Side-chain changes in a minibinder against a Caenorhabditis F-box protein

A histidine on a strand of the target, a Caenorhabditis F-box domain-containing protein, met both a strand and a helix of the 65-residue starting binder. All structures here were modelled, and every verdict on binding was a prediction drawn from those models rather than a measurement.

Target sequence: MSNRDTFRFLDLPIVVTRNVLSTMDSFDIFWLNLLEGRIKESVEWVKQRFPEIERIHIHGPNVPQKDVQYILDNITPTNKLRITAETNEKLPLKIEGTFEQIRIGSGSWITVDHAMNFNFPYVALMGTIITNQELNMILKNWIDMKCHLNTKQLEINLMDRKNFLDTVLEKIPYKKGQPIVPVNPYHSLVEGEYDIKRSDGLTASIYICEGPQGLEMGLKTKD

Starting binder: RLLFLFVMVFDDPSAVREARRRLRRLRRRSGNEEIRESIQSFIDFMADDDDDDDKTTKTLFLLIL

Predicted complex (target, then binder):
Amino acid sequence: MSNRDTFRFLDLPIVVTRNVLSTMDSFDIFWLNLLEGRIKESVEWVKQRFPEIERIHIHGPNVPQKDVQYILDNITPTNKLRITAETNEKLPLKIEGTFEQIRIGSGSWITVDHAMNFNFPYVALMGTIITNQELNMILKNWIDMKCHLNTKQLEINLMDRKNFLDTVLEKIPYKKGQPIVPVNPYHSLVEGEYDIKRSDGLTASIYICEGPQGLEMGLKTKD
Amino acid sequence: RLLFLFVMVFDDPSAVREARRRLRRLRRRSGNEEIRESIQSFIDFMADDDDDDDKTTKTLFLLIL
Repeated sequence: MSNRDTFRFLDLPIVVTRNVLSTMDSFDIFWLNLLEGRIKESVEWVKQRFPEIERIHIHGPNVPQKDVQYILDNITPTNKLRITAETNEKLPLKIEGTFEQIRIGSGSWITVDHAMNFNFPYVALMGTIITNQELNMILKNWIDMKCHLNTKQLEINLMDRKNFLDTVLEKIPYKKGQPIVPVNPYHSLVEGEYDIKRSDGLTASIYICEGPQGLEMGLKTKD
Repeated sequence: RLLFLFVMVFDDPSAVREARRRLRRLRRRSGNEEIRESIQSFIDFMADDDDDDDKTTKTLFLLIL
């Protein structure tokens, strides 16, 4: 007598079905199979079942940009948005909302202008092609209060640690801070801190750390 | 295009562990290397994201394969 449980659901194309793998009332696993071009039906199903979502994480290896955009247009988190879906297109995602955190893990489409427009309290941009010279531009615009006015912490992948002070901090006054920073288990301090001051007097610490996706430059305000 | 959705409501820390366990099982049964790698990255991202003290946060995970 063969076992007919979860293995068969993982391999079958289906439009909408409940996943029988759930073991808790508030914990459901749904295996939804979507025919090409029918993301709308899945999104509508999600909206009807889960009308209030605090955090959204979108992941996938080859996700059309329009499908990510459709999800963003139709499901708005109240607190956190994380996008790690890989897309082939360099068109910017239109991201609106007043939530607290945005984290983008496959950000090859992000230009320096996009990065400066992510005005959320916590911003993490990984997988970008942003250069050290462009990081310097972001910092100078932050100093001039031209971007990230509401941002308390900004993290962007660092493509080249070599000559960090001469590139990323070029023509930016700084004071060397204490190098000891408490880190979570997924980030370790590599270099820093370097304190910089915004034109209104706000101080931020600039640092380099090693995270799960590689080297990052961080900016954290000292309020 | 196939869409695989995990929808999770965090009532306690065990929900994340169970979800990752089921994703590991899905990864092992997939015959496509690109899909296995994508599932593995998703598992790793879930571990990275699990620092918050709020255990009742409703999180929507959308895995699109």

That histidine was His59. The binder's second strand paired with target Arg55, His57 and His59, while its second helix covered the histidines and reached target Arg82 and Arg103. Its first strand and helix lay against a hydrophobic target patch around Phe27 and Trp31. Each design was made from the best binder so far, called the parent.

The first design changed phenylalanine 45 to threonine and phenylalanine 61 to serine. In the second helix, Phe45 had touched target His57, His59, Arg82 and Thr84; in the second strand, Phe61 had rested on His57. Predicted affinity was about the same, and the parent was kept. Thr45 held only target His57, which Ser61 grazed, suggesting that neither ring was essential.

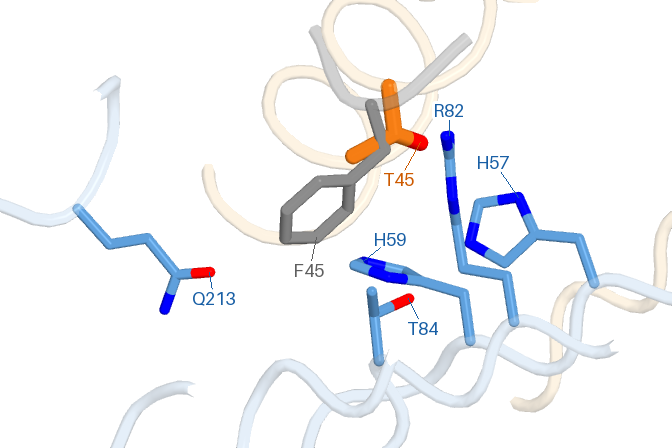
Phenylalanine 45 (gray) to threonine (orange), with target His57, His59, Arg82 and Thr84 in blue. Dashes in these pictures mark polar contacts in a single prediction; the description keeps to bonds found in a majority of the models.

Next came serine 38 to valine with phenylalanine 45 to tyrosine. Ser38, on the same helix as Phe45, had hydrogen-bonded to target His59 and touched Pro61. The pair was expected to hurt greatly and was dropped. No reliable pose emerged. Losing the serine hydroxyl may have mattered, but the changes were not separated.

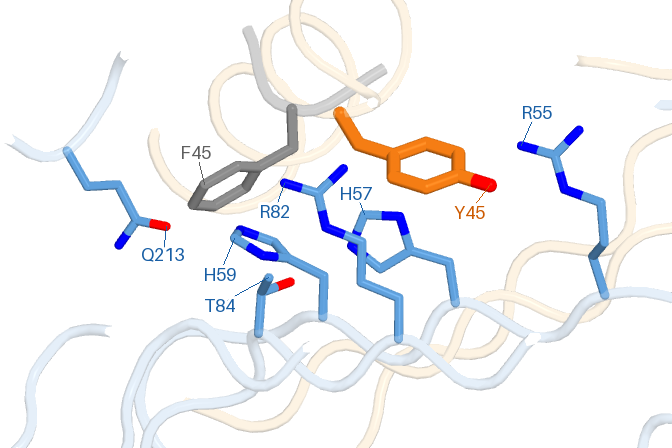
Phenylalanine 45 to tyrosine, overlaid on the parent's pose near target His57, His59 and Arg82.

Phenylalanine 42 to leucine altered a second-helix residue that lay across target His57 and His59. Predicted affinity was far lower, so the parent stayed. The variant could not be placed with confidence; leucine probably could not replace a flat ring against the histidines.

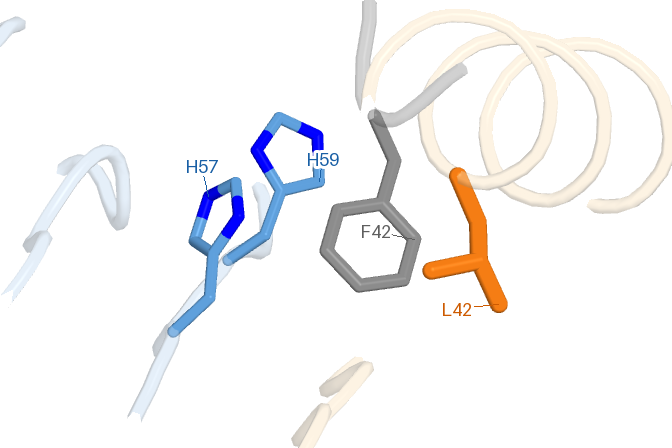
Phenylalanine 42 to leucine beside target His57 and His59.

Aspartate 48 to glutamate lengthened a second-helix side chain that formed salt bridges with target Arg82 and Arg103 and touched Pro212. This design outperformed the parent in silico and replaced it. Glu48 kept both bridges and met target Tyr186, while binder Asp49 gained a bridge to target Lys80 and binder Asp51 a hydrogen bond to Tyr186. The extra reach may have settled this acidic stretch against the basic surface.

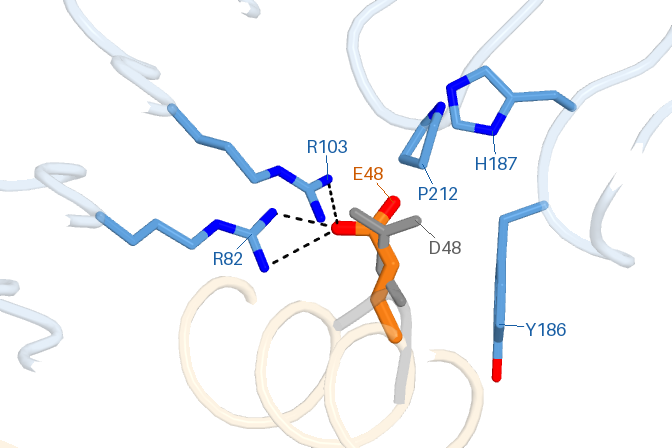
Aspartate 48 to glutamate among target Arg82, Arg103, Tyr186 and Pro212.

Phenylalanine 42 to tryptophan enlarged the ring covering target His57 and His59. The predicted effect was strongly negative, and the change was discarded. There was no dependable pose to inspect, but the fused rings were perhaps too bulky for this spot.

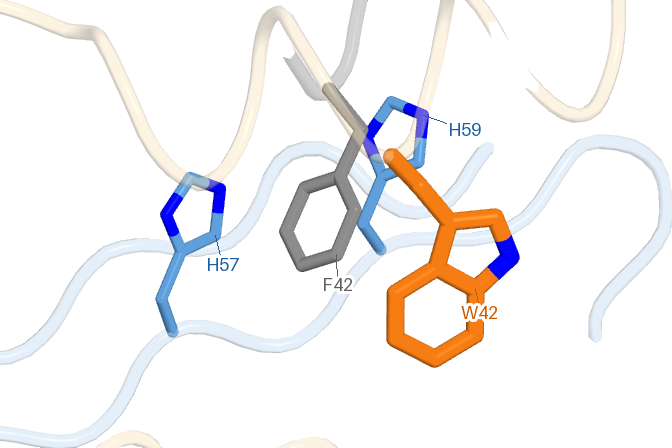
Phenylalanine 42 to tryptophan, overlaid on the parent's pose at target His57 and His59.

Two loop changes followed, valine 9 to glutamate and aspartate 53 to tyrosine. Val9 had brushed target Ser26 and Phe27, and Asp53 had formed a salt bridge with target Arg55. Predicted affinity was higher, and this became the parent. Glu9 only skimmed Ser26, Tyr53 lay against Arg55 without the bridge, and binder Phe45 gained a backbone hydrogen bond to target Arg82. Aromatic rings can suit arginine, though neither change could be credited alone.

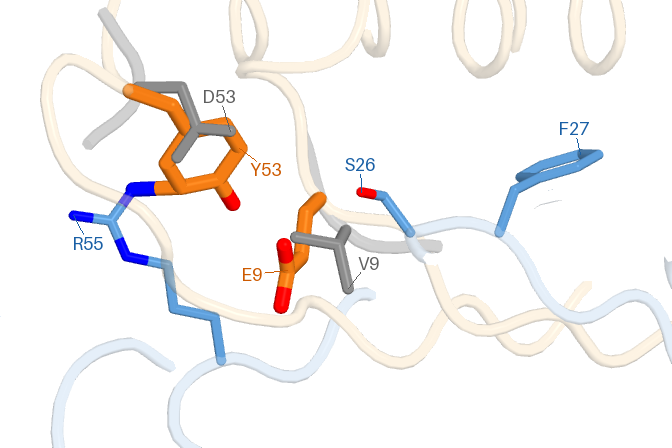
Valine 9 to glutamate and aspartate 53 to tyrosine, with target Ser26, Phe27 and Arg55.

Another design combined arginine 1 to serine with phenylalanine 42 to tyrosine. The terminal Arg1 had hydrogen-bonded to the backbone of target Pro61 and Asn62 and touched Pro64; Phe42 had covered the histidines. It underperformed badly in silico and was set aside. Ser1 lost those contacts, while Tyr42 still met both histidines. The missing terminal anchor, the added ring hydroxyl or both could have been responsible.

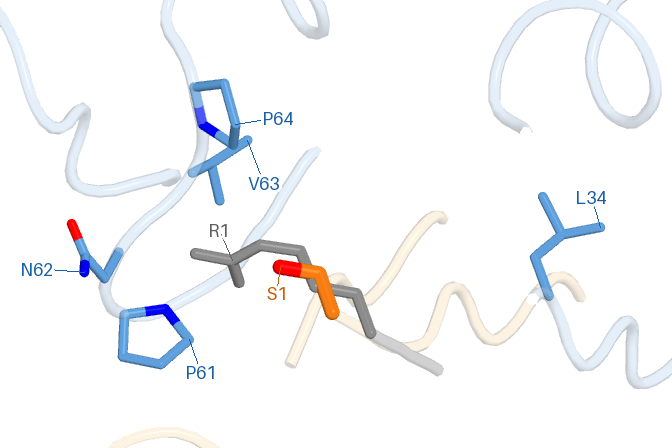
Arginine 1 to serine near target Pro61, Asn62 and Pro64.

Methionine 8 to alanine shortened a first-strand residue that leaned on target Phe27. The change was expected to hurt, and methionine was retained. Ala8 scarcely reached target Asp28 and no longer met Phe27, so lost hydrophobic packing was the likely cost.

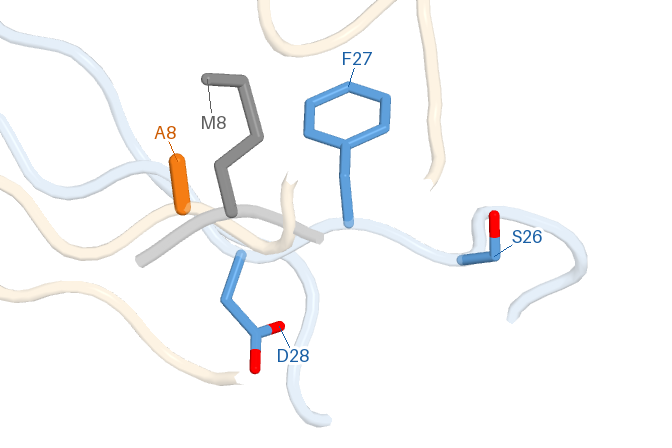
Methionine 8 to alanine beside target Ser26, Phe27 and Asp28.

Leucine 26 to tryptophan was paired with leucine 62 to glutamine. Leu26, in the first helix, had no lasting target contact; Leu62, in the second strand, shared backbone hydrogen bonds with target His57 and His59. Predicted affinity was much lower, and the parent stood. The binder shifted: Trp26 met target Trp31, Gln62 lost the pairing, and binder Phe4 bonded to His59 instead. A polar residue may have unsettled the strand, or the tryptophan may have favored another placement.

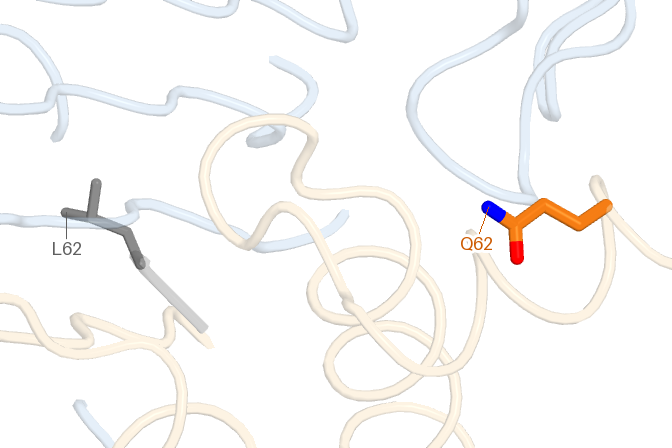
Leucine 62 to glutamine, with the parent overlaid on the new pose and no target residue near enough to draw.

Glutamate 9 to alanine and arginine 29 to alanine removed two charges. The loop residue Glu9 had grazed target Ser26, and Arg29, in the first helix, target Arg8 and Phe9. The predicted effect was positive, and both were carried forward. The alanines made only faint contact, while binder Lys58 traded a backbone bond with target Arg55 for a hydrogen bond to Asp25. Less repulsion near target Arg8 was possible, but the contacts did not clearly explain the gain.

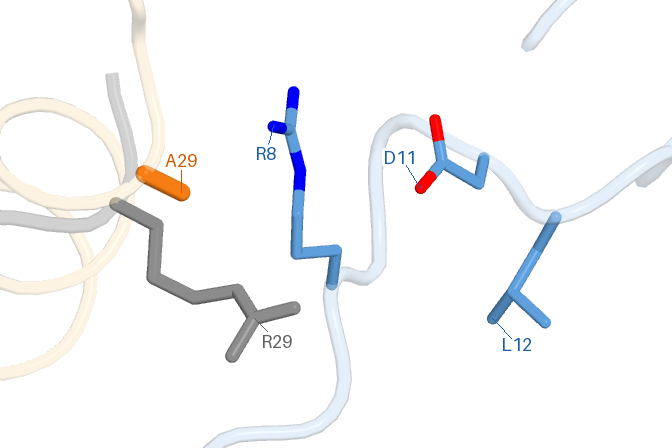
Arginine 29 to alanine near target Arg8, Asp11 and Leu12.

Alanine 29 to proline came with leucine 63 to glutamine. Ala29 had just reached target Leu10, and Leu63, in the second strand, had pressed on target His59. The pair was expected to hurt severely and was not kept. The pose was uncertain. Proline could have disrupted the helix, and glutamine could have weakened packing at the histidine.

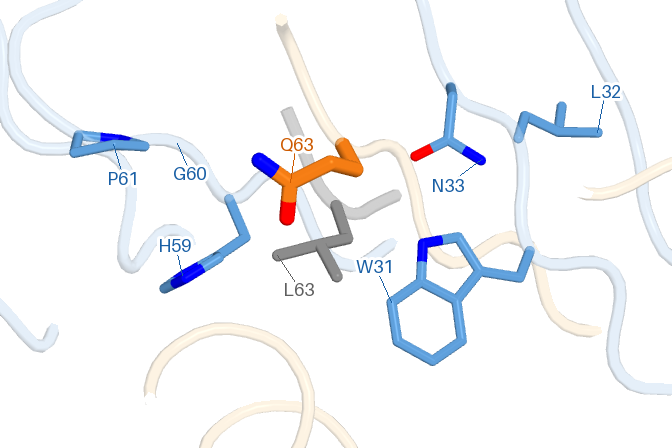
Leucine 63 to glutamine, with target Trp31, His59 and Pro61.

Leucine 62 to tyrosine changed only the strand residue paired with target His57 and His59. This design fell far below the parent in silico and was dropped. The pose moved, leaving Tyr62 without stable contact. Although the original bonds came from the backbone, the side chain's fit apparently helped hold the strand in place.

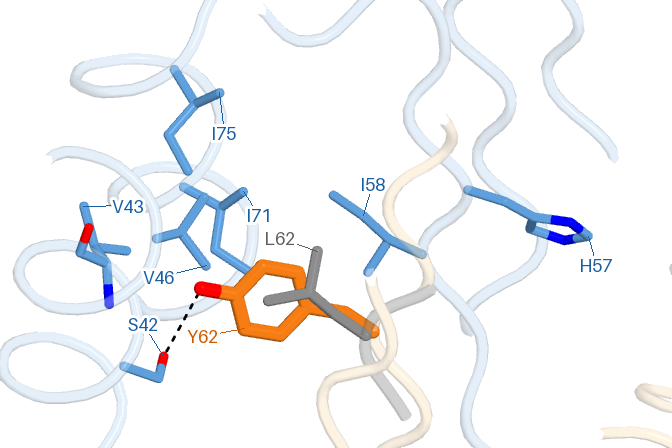
Leucine 62 to tyrosine, with target Val46, His57, Ile58 and Ile71.

Leucine 3 to tyrosine was combined with phenylalanine 45 to glutamate. Leu3, in the first strand, had backbone pairing and packing with target Leu32; Phe45 had touched the target's histidines, Arg82, Thr84 and Gln213. The predicted effect was sharply negative, leaving the parent in place. Tyr3 hydrogen-bonded to target Asp67 and Glu45 bridged to Arg82, but pairing with target Leu32 and Phe30 disappeared, as did position 45's histidine contacts. The new polar bonds seemingly could not repay those losses.

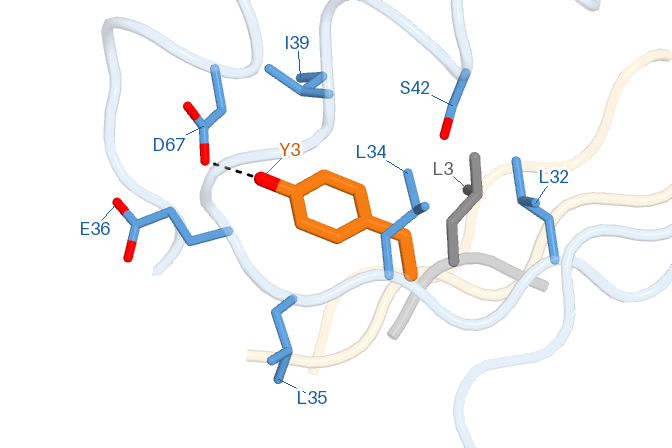
Leucine 3 to tyrosine among target Leu32, Leu34, Ile39 and Asp67.

Leucine 3 to tyrosine and leucine 62 to tyrosine together altered both strands, where they paired with target Leu32 and with His57 and His59, respectively. Predicted affinity was far lower, and neither was adopted. No convincing pose was found, consistent with the disruption from Tyr62 alone; the share due to Tyr3 remained unknown.

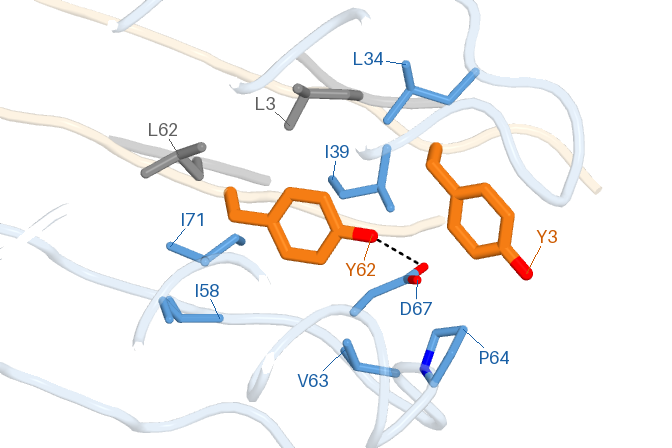
Leucines 3 and 62 to tyrosine, with target Leu34, Ile58, Asp67 and Ile71.

Alanine 15 to glutamine and serine 41 to lysine changed one residue in each helix. Ala15 had sat against target Phe27, and Ser41 had lightly touched target His59. The design underperformed in silico and was not retained. Lys41 gained a salt bridge to target Glu86, but Gln15 left Phe27 and the first strand lost backbone bonds to target Phe30 and Leu32. Glutamine may have fitted the hydrophobic patch poorly, though its effect was not isolated.

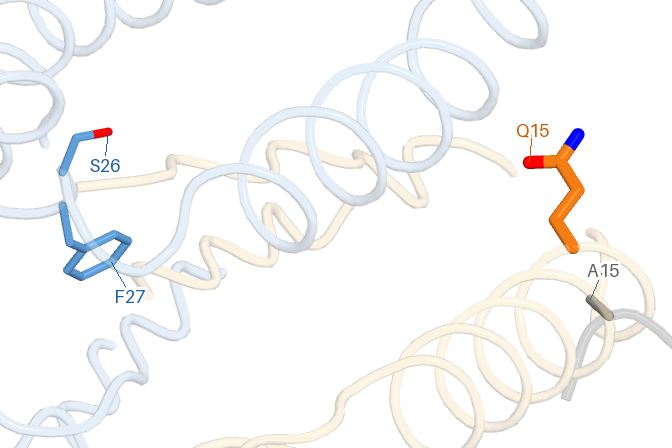
Alanine 15 to glutamine beside target Ser26 and Phe27.

The best design overall carried valine 9 to alanine, arginine 29 to alanine, aspartate 48 to glutamate and aspartate 53 to tyrosine. Its predicted affinity was far higher than the starting binder's, and its interface was modelled with confidence.

Final binder: RLLFLFVMAFDDPSAVREARRRLRRLRRASGNEEIRESIQSFIDFMAEDDDDYDKTTKTLFLLIL

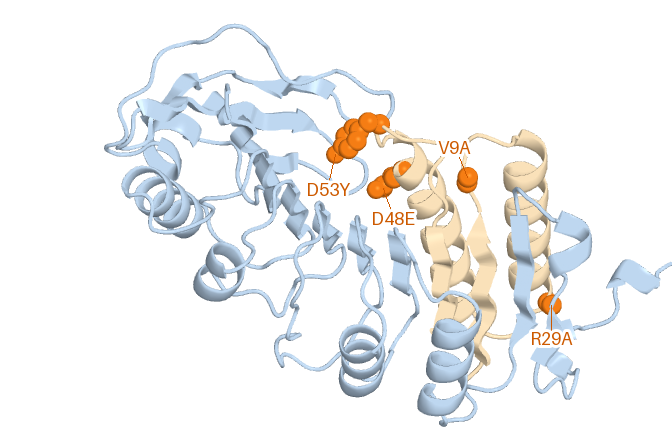
The final complex, with the target pale blue, the binder pale orange and the changed side chains as orange spheres.

The predictions favored a binder that paired one strand with target Asp28, Phe30 and Leu32 and another with Arg55, His57 and His59. Single changes supported phenylalanine at binder position 42 over the histidines, leucine at 62 in the paired strand, methionine at 8 against target Phe27, and glutamate at 48 facing target Arg82 and Arg103. Combined changes suggested, less firmly, keeping binder Arg1, Leu3, Ala15, Ser38 and Leu63, with alanines at 9 and 29 and tyrosine at 53; the rings at 45 and 61 appeared dispensable. The predictions disfavored resizing the ring at 42, trimming position 8, placing bulky or polar residues at 62, and gaining side-chain contacts at the expense of backbone pairing.